# Antibody substitutions against the phosphohistidine phosphatase SixA

An arginine near the end of a helix stands out on this face of the phosphohistidine phosphatase SixA, set among glutamates, small hydrophobic side chains and an adjoining loop. The binder is an antibody Fv, numbered sequentially along each chain. Every structure here is modeled, so every effect on binding is a prediction.

Target sequence: MPVLILARHAKAEAEGPRDFERSLNAKGLTQAVEAGAEIAERWSPDVAIASAARRTVQTGQAVVEAVNRNNGEPETGTGLELRQDESLYNGGVEDWIDAINSIPADSQCAYIVGHQPTVAEVVGHLSSSSGVPDEFRPSSLAVFTLESWDIEPGNYPEPELRVFLGV

Starting design: VH: QVQLQQSGPGLVKPSGTLSLTCAVSGASFRRVDLYSWVRQSPGRGLEWIGGILLSGKTNYSPSLKSRVTMSVDQPKNQFSLHLTSVTAADTAVYYCARSSGLRTYWGQGTLVTVSS VL: DIQLTQSPSSLSVSVGDRVTITCRASQAISFFTAWYQQKPGKAPKLLLYAIHILESGVPSRFSGSGSGTDFTLTISSLQPEDFATYYCQHVYLRIFFGGGTKVEIK

The predicted pose of the binder on its target:
Amino acid sequence: MPVLILARHAKAEAEGPRDFERSLNAKGLTQAVEAGAEIAERWSPDVAIASAARRTVQTGQAVVEAVNRNNGEPETGTGLELRQDESLYNGGVEDWIDAINSIPADSQCAYIVGHQPTVAEVVGHLSSSSGVPDEFRPSSLAVFTLESWDIEPGNYPEPELRVFLGV
Amino acid sequence: QVQLQQSGPGLVKPSGTLSLTCAVSGASFRRVDLYSWVRQSPGRGLEWIGGILLSGKTNYSPSLKSRVTMSVDQPKNQFSLHLTSVTAADTAVYYCARSSGLRTYWGQGTLVTVSS
Amino acid sequence: DIQLTQSPSSLSVSVGDRVTITCRASQAISFFTAWYQQKPGKAPKLLLYAIHILESGVPSRFSGSGSGTDFTLTISSLQPEDFATYYCQHVYLRIFFGGGTKVEIK
Repeated sequence: MPVLILARHAKAEAEGPRDFERSLNAKGLTQAVEAGAEIAERWSPDVAIASAARRTVQTGQAVVEAVNRNNGEPETGTGLELRQDESLYNGGVEDWIDAINSIPADSQCAYIVGHQPTVAEVVGHLSSSSGVPDEFRPSSLAVFTLESWDIEPGNYPEPELRVFLGV
Repeated sequence: QVQLQQSGPGLVKPSGTLSLTCAVSGASFRRVDLYSWVRQSPGRGLEWIGGILLSGKTNYSPSLKSRVTMSVDQPKNQFSLHLTSVTAADTAVYYCARSSGLRTYWGQGTLVTVSS
Repeated sequence: DIQLTQSPSSLSVSVGDRVTITCRASQAISFFTAWYQQKPGKAPKLLLYAIHILESGVPSRFSGSGSGTDFTLTISSLQPEDFATYYCQHVYLRIFFGGGTKVEIK
């Protein structure tokens, strides 16, 4: 059964020259590495998509590096690549659904990282449960088990929720 | 706090085997981390000898590959280096290292002298 | 295979000088890069990781920048304790080091 991981980027610097260019801070880098280690060990994505903002790309790169190292992929070659999707930076739920619909039918696990509040809205859109988590903190994951990549809103059991402390 | 403590003899005879062990404390071994040995000959730069993953998968420097063996002892939280057929050219400070992708933790270093 | 080329290999400088050391990768690498300071007889000391993040206790006169293939370590005003050899590093399934830059008193 396919696994879908919806993620919020790790903790970013509070300020930067432009919002799009804000980097992860030291805590966020630790969170991203912790998340990457667990994702690589437990789910091992074969698709990775990030919003094109620097903080989401950095979070996704930490995950991709962990997956490739865990799979023993050569340092140059054919491992998992991070796909950047500009539509996820200022997009809504529909843009996330489009990204999910772009996932190949034979994918076993896909990782998508973006921003609040939209990532929590996507979680609520897919879940059959009555509550959307009010707090989807930096580094949070929502992990859905699907029947196929043909998404049916409101039809999926409660996702597994994870957050990484970065301490 | 992650700490790496090295042990092993500092003097090895030519044609003998250099054997060093690195004990890791403050964290458990992780499957995604790289456990390496690095050396530095007097007045020279850092030379990577090889690395091992918790799975036992190894990658060795091509110039040393025929003489190098590394191993992990997960119950003892240790990893080891064996370098065979040593010569004076192998005289160096040897460091163990644990790399998490974000940063590398180093052992204290062991001067190994190859001499009669 | 990735190679890291540091330049220059050595510098003769005075206290107070601005020092710039360059690390060039043979292909684009991720932000998992680091800079180390090494004094004789000591293990390398982490200065910066993830290109630009200072390790705890490292003075703010050290800074890092770069992306893709080109990475730079800067010491804004060299202090007496900064005379050392500096190495860039990248880690994947092996550890890659630059050749080192020896910073010496003029």

The starting design, the first lead, grips the target's Arg69 through heavy-chain Val32 and light-chain Tyr92 and Leu93. Heavy-chain Leu102 and light-chain Phe31 and Ile53 gather around the target's Leu29.

## Arginine in place of heavy-chain Leu53 and Ser100

The binder bearing both arginines is predicted to engage the target far less tightly than the current lead does. Both original residues graze the target's Arg69, so charge repulsion and crowding are plausible causes, but the mutant has no reliable pose to inspect.

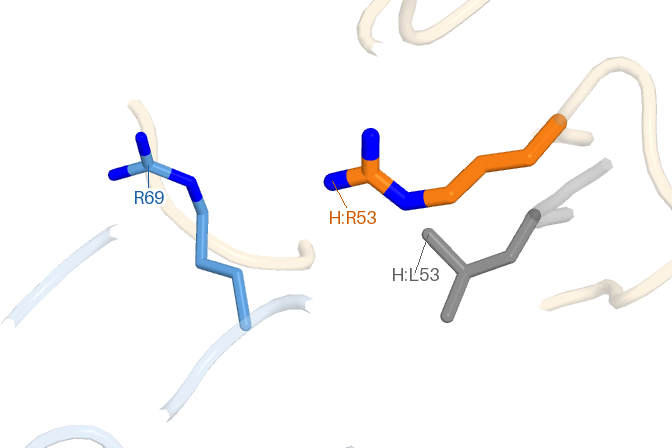
Arginine in place of heavy-chain Leu53 near the target's Arg69, with the old side chain gray, the new one orange and target residues blue. Dashes in these pictures mark polar contacts in a single prediction; some don't hold up in repeat predictions, and the text doesn't count them.

## Arginine in place of light-chain Phe31, phenylalanine in place of light-chain Leu93

This mutant's computed affinity is far lower than the current lead's. Phe31 lies against the target's Leu29 and Gln58, and Leu93 against its Arg69 and Gly72. Charge beside a leucine, or a rigid ring near the loop, may fit poorly, though the new placement is too uncertain to tell.

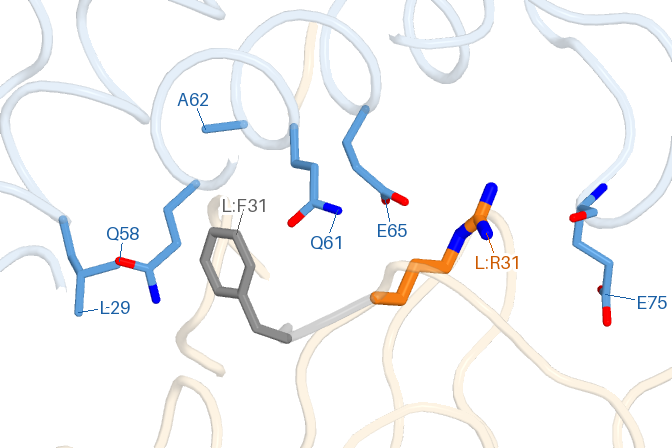
Arginine in place of light-chain Phe31, overlaid on the earlier pose, near the target's Leu29, Gln58 and Glu65.

## Phenylalanine in place of heavy-chain Leu53, leucine in place of light-chain Ile53

The modeled interaction is essentially unaffected, and the lead stays. The phenylalanine only brushes the target's Arg69, as its predecessor does. The new leucine covers the target's Ala26 and Leu29 just as isoleucine does, suggesting that the exact branching matters little.

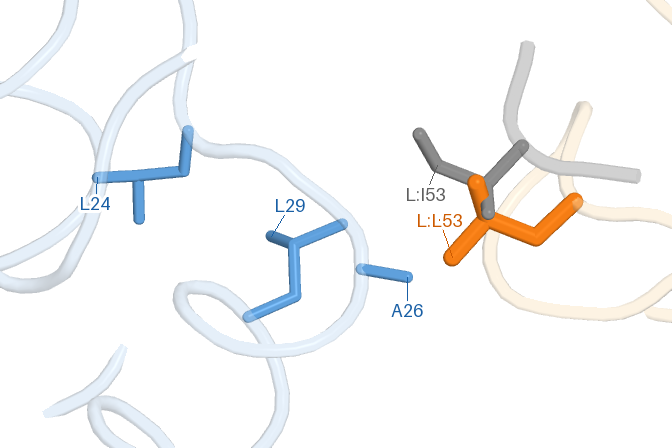
Leucine in place of light-chain Ile53, with the target's Ala26 and Leu29.

## Arginine in place of heavy-chain Lys57; asparagine, leucine and phenylalanine in place of light-chain Ser30, Phe31 and Tyr92

The binder bearing these substitutions is expected to hold the target far less tightly than the current lead does. The arginine gains a hydrogen bond to the backbone of the target's Gly72. However, the asparagine loses serine's bond to the target's Glu65, and the leucine misses its Leu29. Lacking a hydroxyl, light-chain Phe92 cannot bond to the target's Glu73 backbone, and it also leaves Pro74 and Glu75. Any of these losses could contribute.

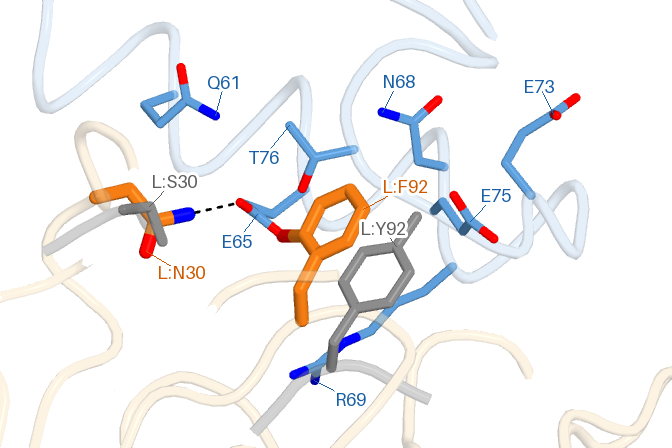
Phenylalanine and asparagine in place of light-chain Tyr92 and Ser30, near the target's Glu65, Arg69 and Glu73.

## Lysine in place of heavy-chain Arg30, leucine in place of light-chain Phe96

Predicted affinity is about the same as the current lead's, so neither substitution is kept. Arg30 merely skims the target's Ala37, and Phe96 its Glu75. Neither replacement makes a lasting contact, so little seems to be at stake.

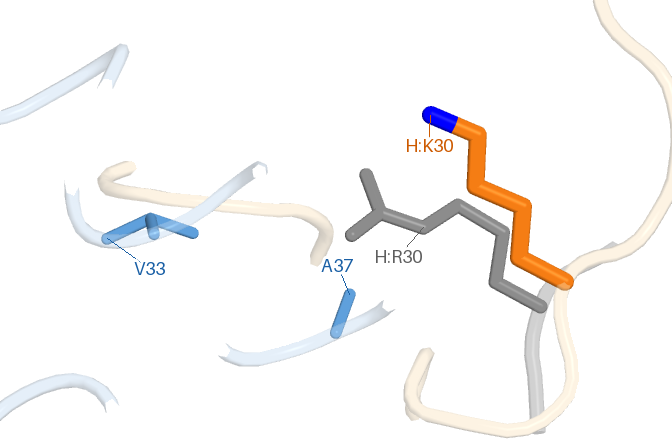
Lysine in place of heavy-chain Arg30, near the target's Val33 and Ala37.

## Proline and serine in place of light-chain Arg94 and Phe96

The computed interaction suffers greatly, and no dependable pose emerges. Both original residues have little or no target contact, so direct contacts do not explain this. Proline restricts the backbone and may distort CDR-L3, which carries Tyr92 and Leu93.

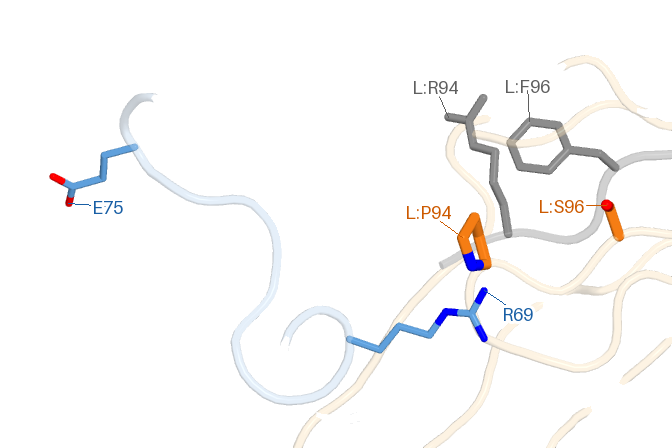
Proline and serine in place of light-chain Arg94 and Phe96, with the target's Arg69 and Glu75.

## Lysine in place of heavy-chain Arg31, leucine in place of light-chain Thr33

The binder bearing this pair is predicted to engage the target more tightly, and it becomes the current lead. Arginine only rests against the target's Glu41, whereas lysine adds a salt bridge. Light-chain position 33 makes no lasting target contact with either residue. The charge pair is a plausible source of the gain, which comes despite light-chain Ser30 losing its bond to the target's Glu65, but an indirect effect of the leucine remains possible.

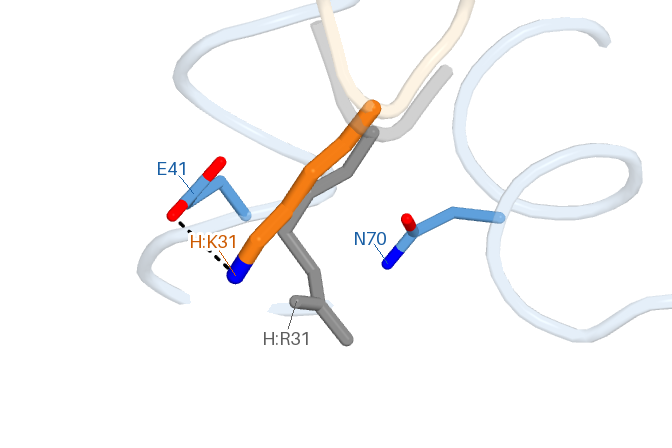
Lysine in place of heavy-chain Arg31, with the target's Glu41 and Asn70.

## Arginine and isoleucine in place of light-chain Tyr92 and Leu93

This mutant's modeled affinity is lower than the current lead's. The arginine forms a salt bridge with the target's Glu65 and keeps the backbone bond to its Arg69, but gives up tyrosine's broad packing and its bond to Glu73. The isoleucine leaves the target's Arg69 for the neighboring loop. The new charge pair apparently cannot repay these losses.

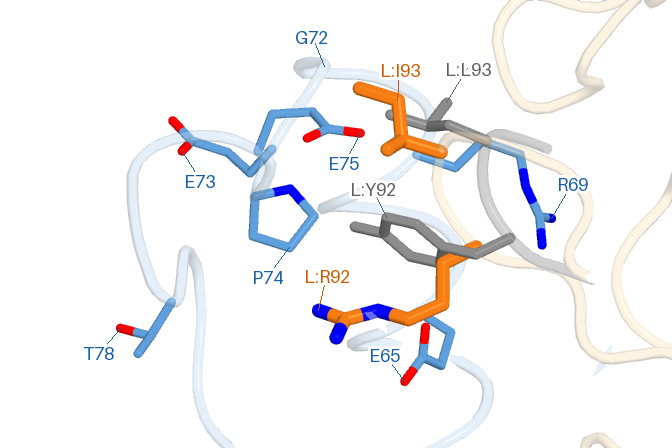
Arginine and isoleucine in place of light-chain Tyr92 and Leu93, among the target's Glu65, Arg69 and Pro74.

## Glutamate in place of heavy-chain Asp33; arginine, leucine and phenylalanine in place of light-chain Gln27, Ile53 and Tyr92

The predicted interaction suffers, so the lead stays. The glutamate loses a faint contact with the target's Arg69, the arginine hydrogen-bonds to its Thr76, and the leucine covers its Ala26 and Leu29. The phenylalanine retains much of tyrosine's packing but loses the bonds to the target's Arg69 and Glu73. Suspicion again falls on the missing hydroxyl, although it is not tested alone.

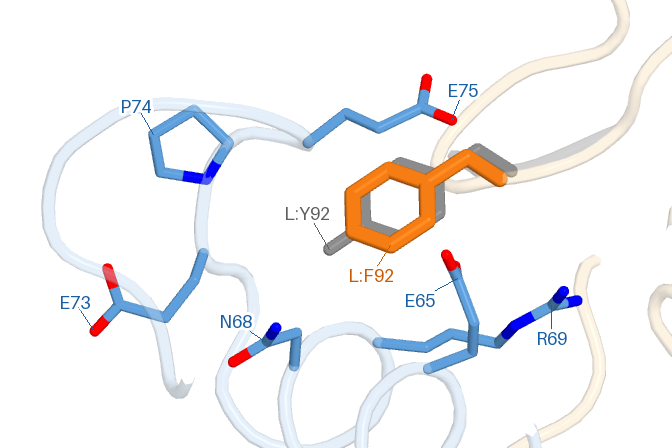
Phenylalanine in place of light-chain Tyr92, near the target's Arg69, Glu73 and Pro74.

## Phenylalanine in place of heavy-chain Leu102, alanine in place of light-chain Tyr92

The binder bearing both substitutions is expected to engage less tightly than the current lead does, and its pose shifts. The phenylalanine keeps the target's Leu29 and Val33 and adds Ala62. Alanine retains only the backbone bond to the target's Arg69, probably leaving too little side chain to brace the loop.

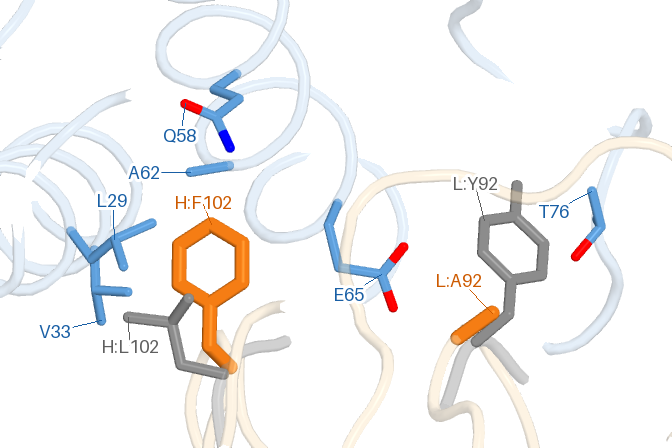
Alanine in place of light-chain Tyr92 and phenylalanine in place of heavy-chain Leu102, with the old binder overlaid on the new pose, near the target's Leu29, Val33 and Glu65.

## Glycine and methionine in place of light-chain Tyr49 and Tyr92

Computed affinity is lower than the current lead's, again with a shifted pose. Glycine removes a marginal contact with the target's Ala26. Methionine, though large, keeps only the backbone bond to the target's Arg69, suggesting that a flexible chain substitutes poorly for a flat, hydroxyl-bearing ring.

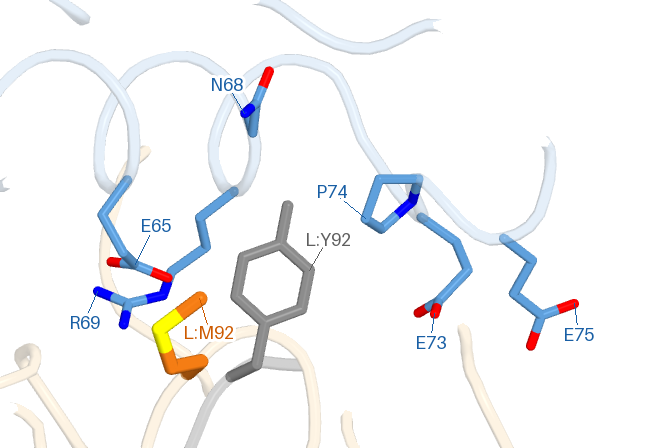
Methionine in place of light-chain Tyr92, near the target's Glu65, Arg69 and Pro74.

## Methionine and arginine in place of light-chain Ile53 and Phe96

The modeled interaction is about unchanged, and the lead stays. Methionine keeps the target's Leu29 and adds Ala26, while arginine turns a glancing contact with its Glu75 into a salt bridge. These added contacts bring no clear gain, perhaps because pairing exposed charges costs favorable contact with water.

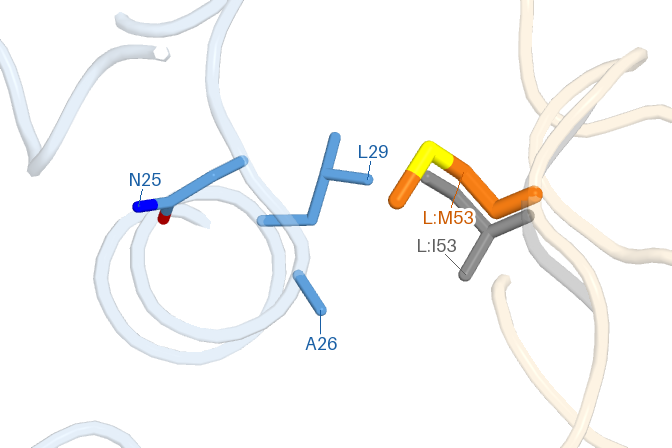
Methionine in place of light-chain Ile53, with the target's Ala26 and Leu29.

## Valine in place of heavy-chain Leu34; isoleucine, tyrosine and tyrosine in place of light-chain Phe31, Phe32 and Val91

The binder bearing these substitutions is predicted to hold the target more tightly, and it becomes the current lead. Light-chain Tyr32 still lies against the target's Glu65 and now hydrogen-bonds to it, trading contact with Ala62 for Glu75. The isoleucine keeps the target's Leu29 but drops Gln58, and the other two positions remain peripheral. Elsewhere, heavy-chain Arg30 gains a salt bridge with the target's Glu41. A hydroxyl suits a carboxylate, but the credit belongs to the set.

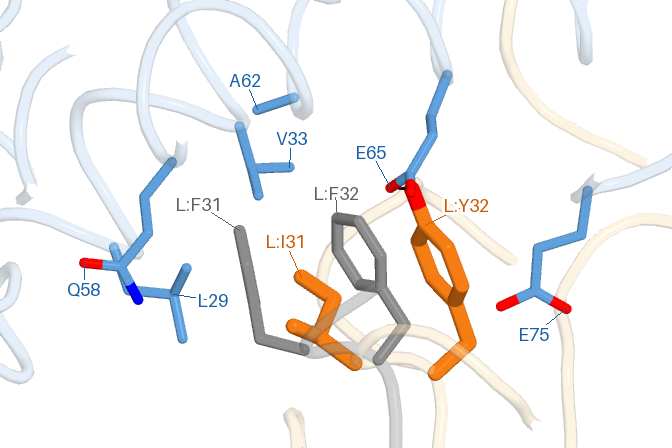
Tyrosine and isoleucine in place of light-chain Phe32 and Phe31, near the target's Leu29, Glu65 and Glu75.

## Alanine in place of heavy-chain Ser100, asparagine in place of light-chain Leu93

This mutant's expected affinity is lower than the current lead's. Backbone bonds to the target's Arg69 disappear at heavy-chain positions 32, 99 and 100, although light-chain Tyr91 gains one. Asparagine bonds to the target's Glu73 backbone but abandons leucine's packing on Arg69 and Gly72. The pocket around the arginine probably loosens.

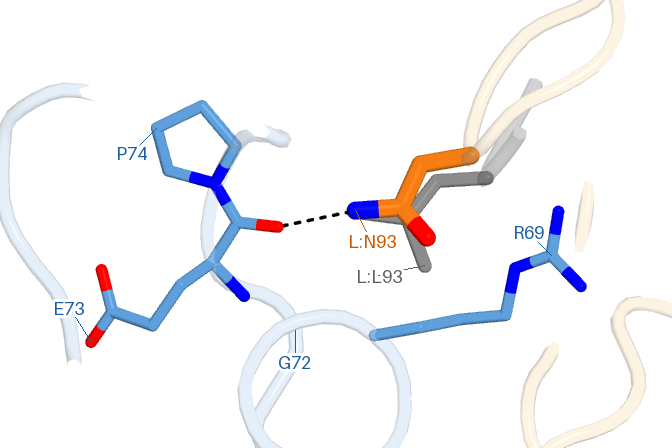
Asparagine in place of light-chain Leu93, with the target's Arg69, Gly72 and Glu73.

## Phenylalanine in place of heavy-chain Asn59 and light-chain His52

The predicted interaction benefits, and both substitutions are kept. Neither original residue holds a target contact. Light-chain Phe52 now covers the target's Ala26 and Leu29, while heavy-chain Phe59 only grazes its Gly72. Burial of the hydrophobic patch is the likelier explanation, though the two are not separated.

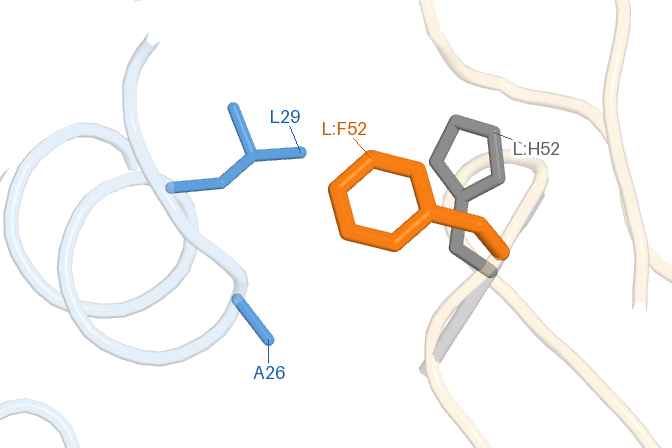
Phenylalanine in place of light-chain His52, against the target's Ala26 and Leu29.

## The best design and what the predictions favor

This last mutant is the best overall, with a confidently modeled interface and far better predicted binding than the start. It carries heavy-chain Lys31, Val34 and Phe59, and light-chain Ile31, Tyr32, Leu33, Phe52 and Tyr91.

Final design: VH: QVQLQQSGPGLVKPSGTLSLTCAVSGASFRKVDVYSWVRQSPGRGLEWIGGILLSGKTFYSPSLKSRVTMSVDQPKNQFSLHLTSVTAADTAVYYCARSSGLRTYWGQGTLVTVSS VL: DIQLTQSPSSLSVSVGDRVTITCRASQAISIYLAWYQQKPGKAPKLLLYAIFILESGVPSRFSGSGSGTDFTLTISSLQPEDFATYYCQHYYLRIFFGGGTKVEIK

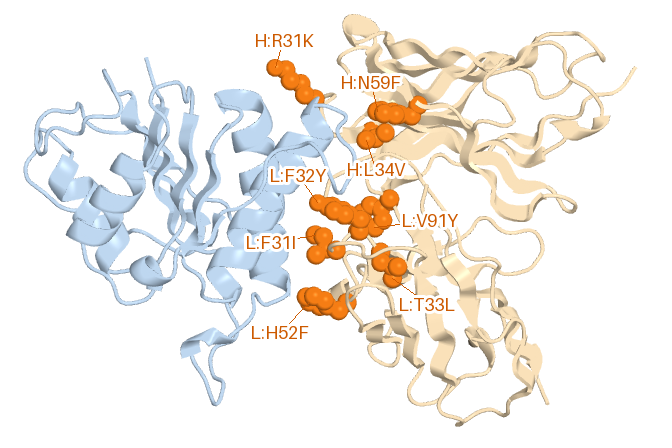
The final complex, with the target pale blue, the binder pale orange and side chains that differ from the start as orange spheres.

The predictions favor enclosing the target's Arg69 with backbone hydrogen bonds from heavy-chain Val32 and Ser99 and light-chain Tyr92, plus packing from light-chain Leu93. They favor tyrosine at light-chain 92, with its ring against the target's Pro74 and Glu75 and its hydroxyl at the Glu73 backbone. Every mutant replacing it fares worse, though each carries other substitutions.

For the target's glutamates, the models favor basic side chains at heavy-chain 30 and 31 facing Glu41, and hydroxyls at light-chain 30 and 32 facing Glu65. For its patch of Ala26, Leu29 and Val33, they favor hydrophobic residues at light-chain 31, 52 and 53 and heavy-chain 102.

They appear to disfavor arginines crowded against the target's Arg69, charge facing its Leu29, proline at light-chain 94, and trading broad packing for an isolated polar bond.